Q: The target is a bacterial glutaredoxin, with this sequence: MKLVTIYTGPLCNYCDAAKRLLARNNVEYKEINIATVEGAMEEMIKKANGKRTIPQIFFDDQHIGGYDETRALEKENKLLELLK

The starting nanobody is: EVQLVESGGGVVQPGGSLRLSCAASGFTIRSYQMYWYRQAAGIERELIASIPRIGVKGYVDSVKGRFTISRDNSENTMYLQMNSLRAEDTGLYYCAKLKEEVPGYMWPWESDIDVWGQGTLVTVSS

The two are predicted to dock like this:
């Protein structure tokens, strides 16, 4: 199973929604809060090809995107398959 | 000239309500993610509410359920409706404009804000 990383931050409703989505699919994830983890915001921007919005979700080194992209994978029953 | 002007602050008793306004000029408010910050005496300014161009409004836990951020595009004005006010809500309230147009929620560094208002004082005391 691939490692799931989610970058989150303050006042982010879709960050909470993304974590709930991962949890209901029994997907473990590493949360990196860009407000509290030094250097995390810069690293997120670099890994996300310049994107500044949160959440940003990665399966290993693959950039999935935010909540909408991850929800689309769930709706298509592709989320767990992509994690293999 | 790009400007933000806050108004609506004042003195209220605990449990009271206020509506703050943030009038924008020099840009179209609906095109940008906007924020409310507050600063209590001796504390760094804190982000308390956000309204993205597209997407869901955000609030810190201490104001969630009591404060509502909104915007009226026809008046080019953002609002903060503050209900059930508490003594700890006392402070200067600032509105702020994100420098870039982004599709979604962005948590800003201070350098990502290009315009701040001057602040409007809210005092909650018995």
């Amino acid at each position: 199973m691939k490692l799931v990383t989610i970058y989150t931050g303050p006042l982010c409703n879709y960050c909470d929604a993304a974590k709930r989505l991962l949890a209901r699919n029994n997907v473990e994830y590493k949360e990196i809060n860009i407000a509290t983890v030094e250097g995390a915001m810069e690293e997120m921007i670099k890994k996300a090809n310049g994107k500044r919005t949160i959440p940003q979700i990665f399966f290993d080194d693959q950039h999935i995107g935010g909540y909408d992209e991850t929800r689309a994978l769930e709706k298509e029953n592709k989320l767990l398959e992509l994690l293999k | 000239e790009v400007q933000l002007v806050e108004s609506g602050g004042g003195v209220v008793q605990p449990g009271g309500s206020l509506r703050l306004s943030c009038a924008a000029s020099g840009f179209t408010i609906r095109s940008y993610q906007m924020y409310w910050y507050r600063q209590a005496a001796g504390i760094e300014r804190e982000l308390i509410a956000s309204i993205p161009r597209i997407g869901v409004k955000g609030y810190v836990d201490s104001v969630k359920g009591r404060f509502t951020i909104s915007r009226d595009n026809s008046e080019n004005t953002m609002y903060l409706q503050m209900n059930s006010l508490r003594a700890e809500d006392t402070g200067l309230y600032y509105c702020a404009k994100l420098k870039e147009e982004v599709p979604g929620y962005m948590w800003p560094w201070e350098s990502d804000i290009d315009v701040w208002g001057q602040g409007t004082l809210v005092t909650v005391s018995s």

A: All structures and binding changes discussed here are computed predictions, not measurements.

Q: The first candidate has D to E at position 112 in CDR3, numbering sequentially along the chain. D112 forms a salt bridge with target R52. Is this likely to improve, impair or maintain binding?

A: It likely impairs predicted binding, and E112 cannot be placed reliably. The charge is unchanged, so the bridge may depend on aspartate's shorter reach.

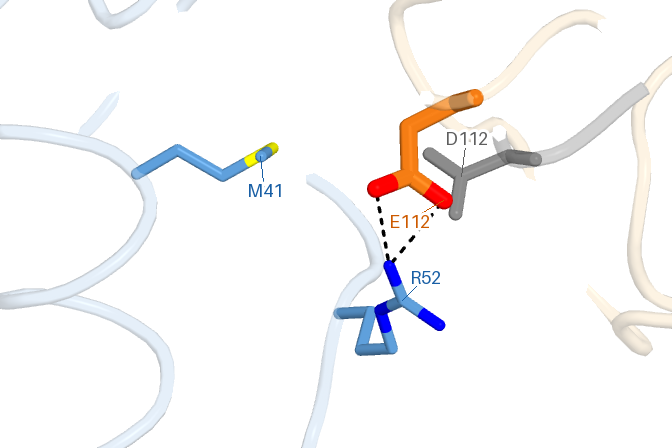
D to E at position 112 near target M41 and R52, with the old side chain gray, the new one orange and target residues blue. Each close-up shows one of several predicted models, with close polar atoms joined by dashes; only those that persist from model to model count as bonds in the text.

Q: Next is I to D at position 54, in CDR2, where the isoleucine makes no consistent target contact. Does the variant lose or gain affinity?

A: It gains a great deal of predicted affinity and becomes the working design. The aspartate has no consistent partner here either, so contacts do not explain the gain.

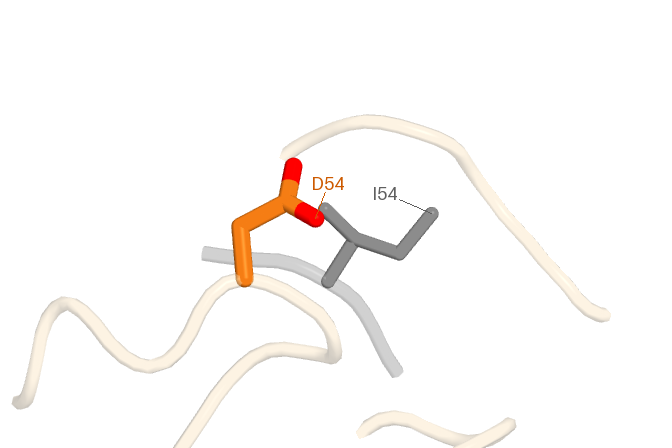
I to D at binder position 54, with no target residue close enough to draw.

Q: Y105 in CDR3 lies against target L11, C12 and I54, and hydrogen-bonds to the backbones of target P10 and I54. Does Y to H at position 105 improve complementarity?

A: No, modelled binding worsens sharply, and the histidine's placement is uncertain. Its smaller, more polar ring probably covers this hydrophobic patch poorly.

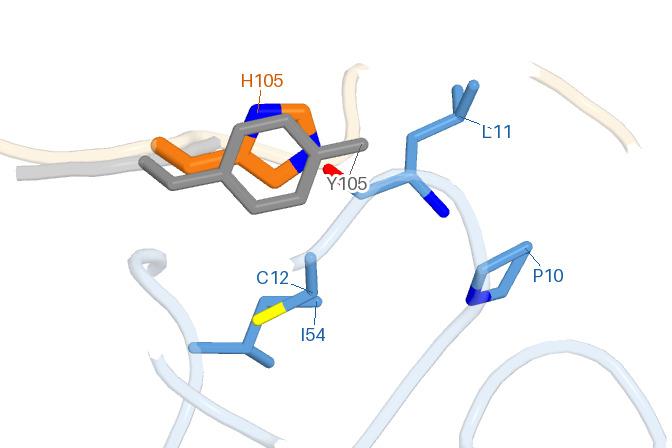
Y to H at position 105, with target P10, L11, C12 and I54.

Q: S50 in CDR2 just grazes target L11. How would you characterise S to R at position 50?

A: Very unfavourable: predicted binding suffers, and no dependable arrangement emerges. There may be too little room beside the leucine for a long, charged side chain.

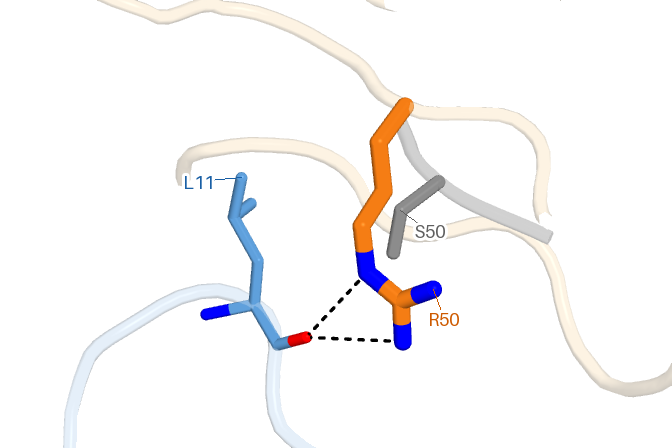
S to R at position 50, beside target L11.

Q: Y59 in CDR2 also brushes target L11. What is your estimate for Y to L at position 59?

A: It is expected to impair binding. Leucine keeps that faint contact and binder W109 gains one with target E42, so the contacts leave the loss unexplained.

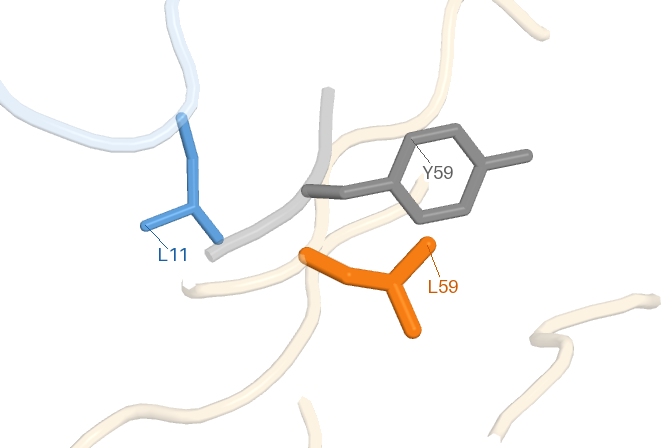
Y to L at position 59, beside target L11.

Q: Its neighbour G58 lightly touches target L11 too. Does G to V at position 58 lose or gain affinity?

A: It loses heavily in the prediction, with no reliable position for valine. This spot may need glycine's small size or backbone flexibility.

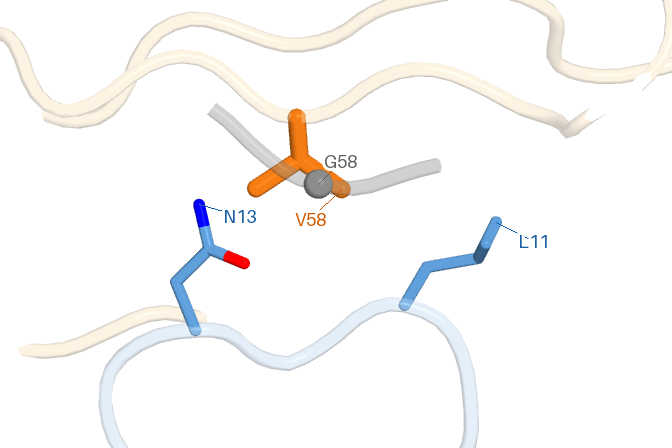
G to V at position 58, with target L11 and N13.

Q: Does Y to R at position 105 improve on the tyrosine's fit against target P10, L11, C12 and I54?

A: No, computed binding is far worse, and the geometry is unresolved. A flexible, charged chain is presumably a poor substitute for a flat ring on this largely nonpolar surface.

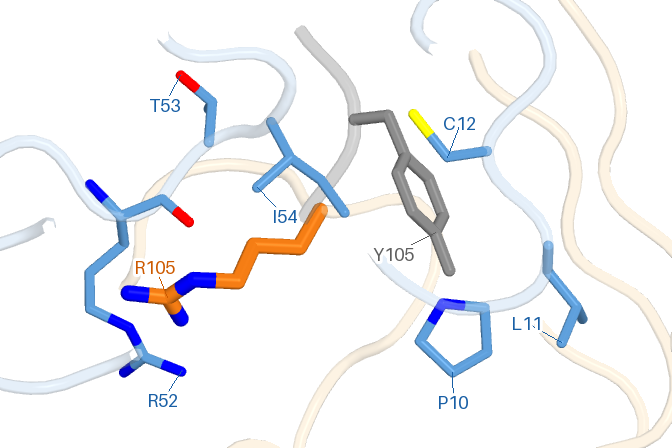
Y to R at position 105, overlaid on the earlier design's pose, with target P10, L11, C12, R52, T53 and I54.

Q: Characterise G to Y at position 58, where the glycine skims target L11.

A: Strongly unfavourable for predicted binding, with no trustworthy placement. Both a branched and an aromatic residue now fare badly, which suggests there is little space here.

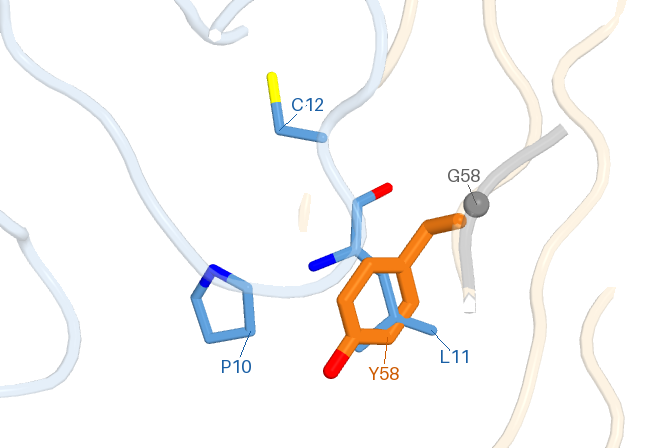
G to Y at position 58, overlaid on the earlier design's pose, with target P10, L11 and C12.

Q: In the working design, K57 of CDR2 makes only slight contact with target N13. Should K to T at position 57 improve, impair or maintain binding?

A: It is predicted to improve binding, and joins D54 in the working design. T57 makes a backbone hydrogen bond to target N13, as lysine does in the starting design. Threonine may help indirectly, by steadying the backbone.

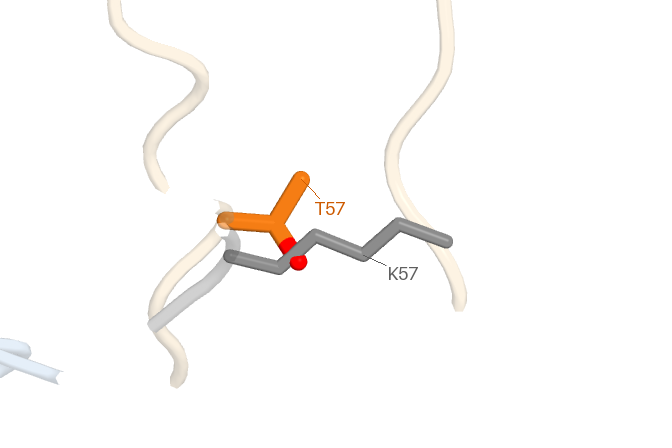
K to T at position 57, with no target residue near enough to show.

Q: V102 in CDR3 rests against target T53. Does V to D at position 102 lose or gain affinity?

A: Predicted affinity falls steeply, and the aspartate's contacts are uncertain. Putting a charge where a nonpolar side chain packs probably carries a cost in shedding water.

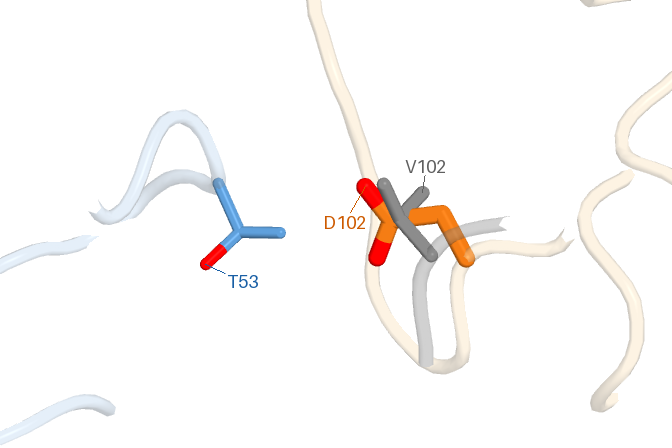
V to D at position 102, beside target T53.

Q: Does D to Y at position 112, replacing the salt-bridge partner of target R52, improve complementarity?

A: No, modelled binding is much worse. Tyrosine only grazes target M41, I45 and R52, and binder W107 loses contact with target I34 and M41. Binder E100 now pairs with R52, but apparently cannot make up for the lost aspartate and disturbed packing.

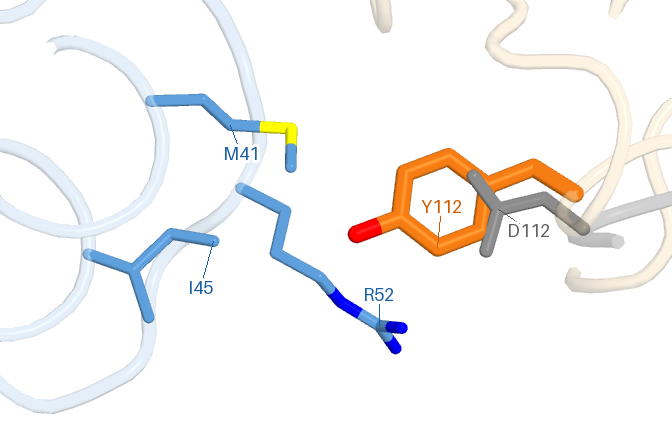
D to Y at position 112, with target M41, I45 and R52.

Q: W107 in CDR3 nestles among target P10, I34, A35 and M41. What is the effect of W to M at position 107?

A: Highly unfavourable for computed binding. Methionine keeps P10, I34 and A35 but misses M41, while binder V60 gains contact with target L11. A flexible chain probably cannot replace the broad aromatic face.

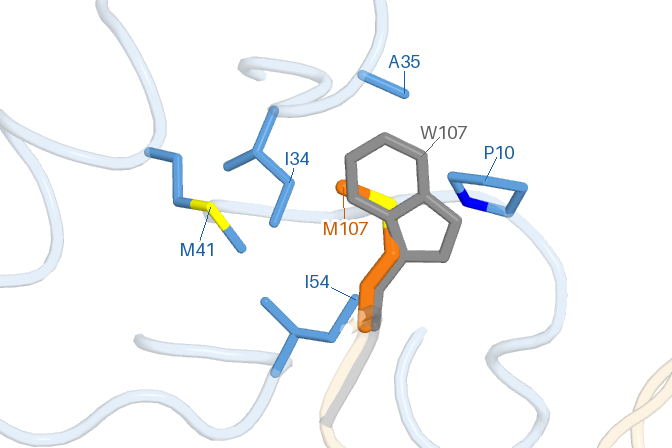
W to M at position 107, with target P10, I34, A35, M41 and I54.

Q: M106 in CDR3 lies along target R52. Estimate the effect of M to Y at position 106.

A: It is expected to impair binding severely, and the tyrosine cannot be located with confidence. A rigid ring may be unable to follow the arginine as methionine does.

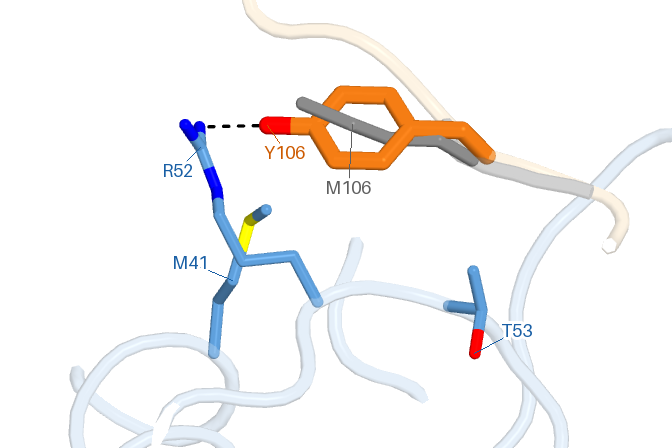
M to Y at position 106, with target M41, R52 and T53.

Q: Y to F at position 105 removes the hydroxyl from the tyrosine that hydrogen-bonds to target P10's backbone. Is affinity lost or gained?

A: Predicted affinity is lost, though less than with histidine or arginine. Phenylalanine still meets target L11, C12 and I54 and keeps the backbone bond to I54, while binder V60 picks up L11. The bond to P10 disappears, which likely explains the drop.

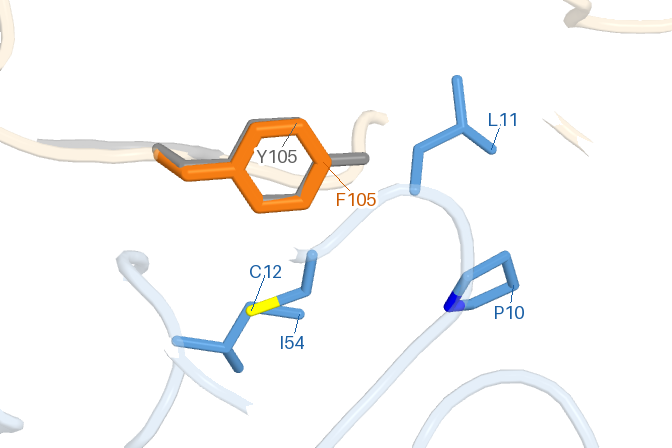
Y to F at position 105, with target P10, L11, C12 and I54.

Q: Does W to Y at position 107 improve on tryptophan's fit among target P10, I34, A35 and M41?

A: No, modelled binding is about unchanged, and the working design keeps tryptophan. Tyrosine holds only P10 and A35, while binder W109 also reaches A35. An aromatic ring may matter more here than any single contact.

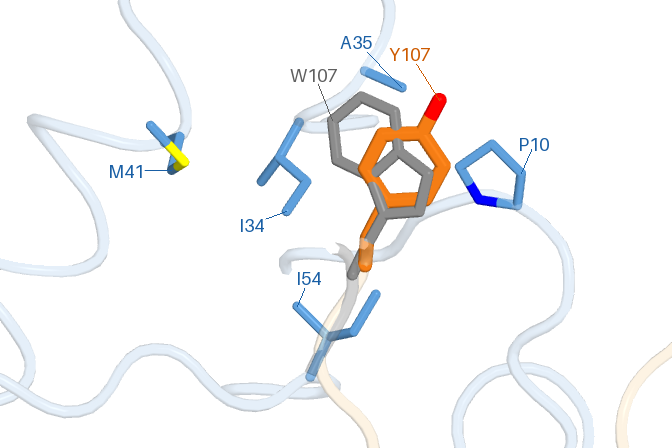
W to Y at position 107, with target P10, I34, A35, M41 and I54.

Q: W109 in CDR3 leans on M41, in a target helix. Characterise W to L at position 109.

A: Favourable: predicted binding improves, and L109 enters the working design. Leucine keeps the M41 contact. The smaller side chain may fit more easily, though the contacts alone do not show why.

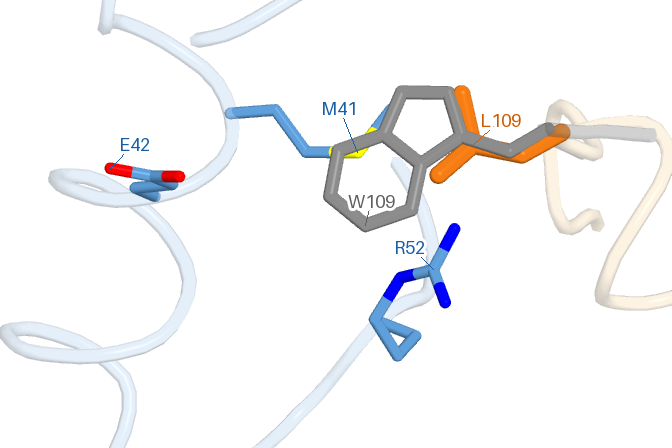
W to L at position 109, with target M41, E42 and R52.

Q: Binder W107 still touches target P10, I34, A35 and M41. What do you expect from W to V at position 107?

A: A large predicted impairment. Valine contacts target P10, I34 and I54 but not A35 or M41, while binder V60 gains target L11. Valine seems too small for the site, despite being hydrophobic.

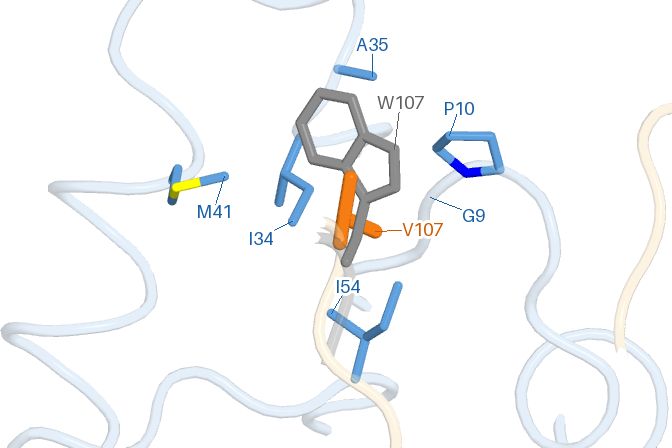
W to V at position 107, with target G9, P10, I34, A35, M41 and I54.

Q: With W to P at position 107, replacing that same tryptophan, does affinity fall or rise?

A: Computed affinity falls sharply. Proline reaches only target I34 and I54. It lacks an aromatic face and may also distort the loop.

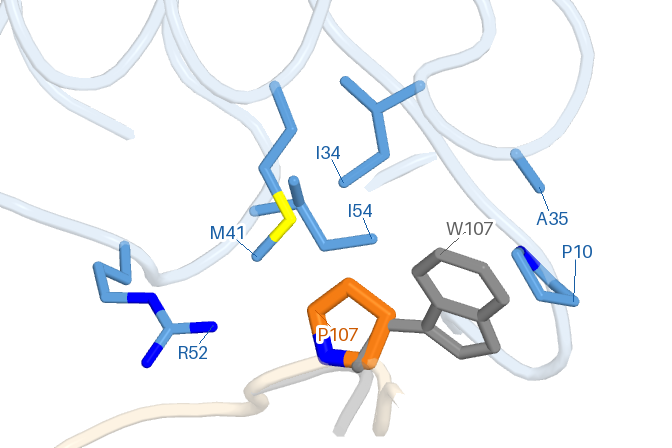
W to P at position 107, with target P10, I34, A35, M41, R52 and I54.

Q: Which design ranks best overall?

A: The one combining I to D at position 54, K to T at position 57 and W to L at position 109. It is predicted to bind far better than the start, with a confidently modelled interface.

Its sequence is: EVQLVESGGGVVQPGGSLRLSCAASGFTIRSYQMYWYRQAAGIERELIASIPRDGVTGYVDSVKGRFTISRDNSENTMYLQMNSLRAEDTGLYYCAKLKEEVPGYMWPLESDIDVWGQGTLVTVSS

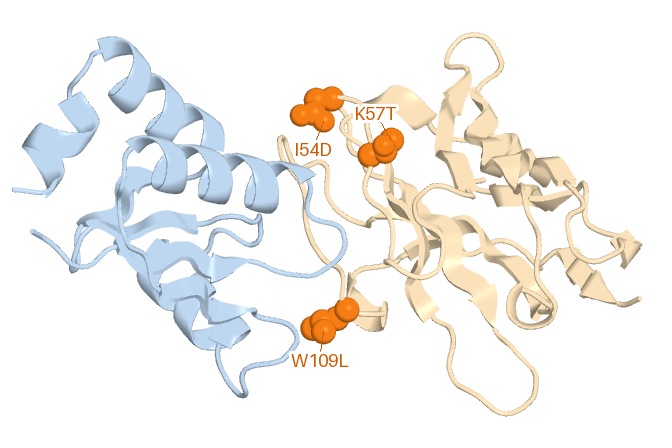
The whole final complex, with the target pale blue, the binder pale orange and side chains that differ from the start as orange spheres.

Q: What does this target want from a binder?

A: The predictions favor an interface carried by CDR3. Position 105 suits tyrosine, which covers target L11, C12 and I54 while bonding to the backbone of P10. Position 107 needs a large aromatic, tryptophan or tyrosine, against target P10 and A35. Around these, the preferred pairings are binder V102 with target T53, binder M106 and D112 with target R52, and binder L109 with target M41.

Outside CDR3, framework L47 meets target L11, and binder V56 meets target N13 and Y14. CDR2 does better with T57, although its bond to N13 is not evident in the final model, and with D54, which there hydrogen-bonds to target Y14.

The predictions disfavor added bulk at binder positions 50 and 58, leucine at 59, aspartate at 102, tyrosine at 106, non-aromatic residues at 107, and longer side chains at 112, even with the charge preserved.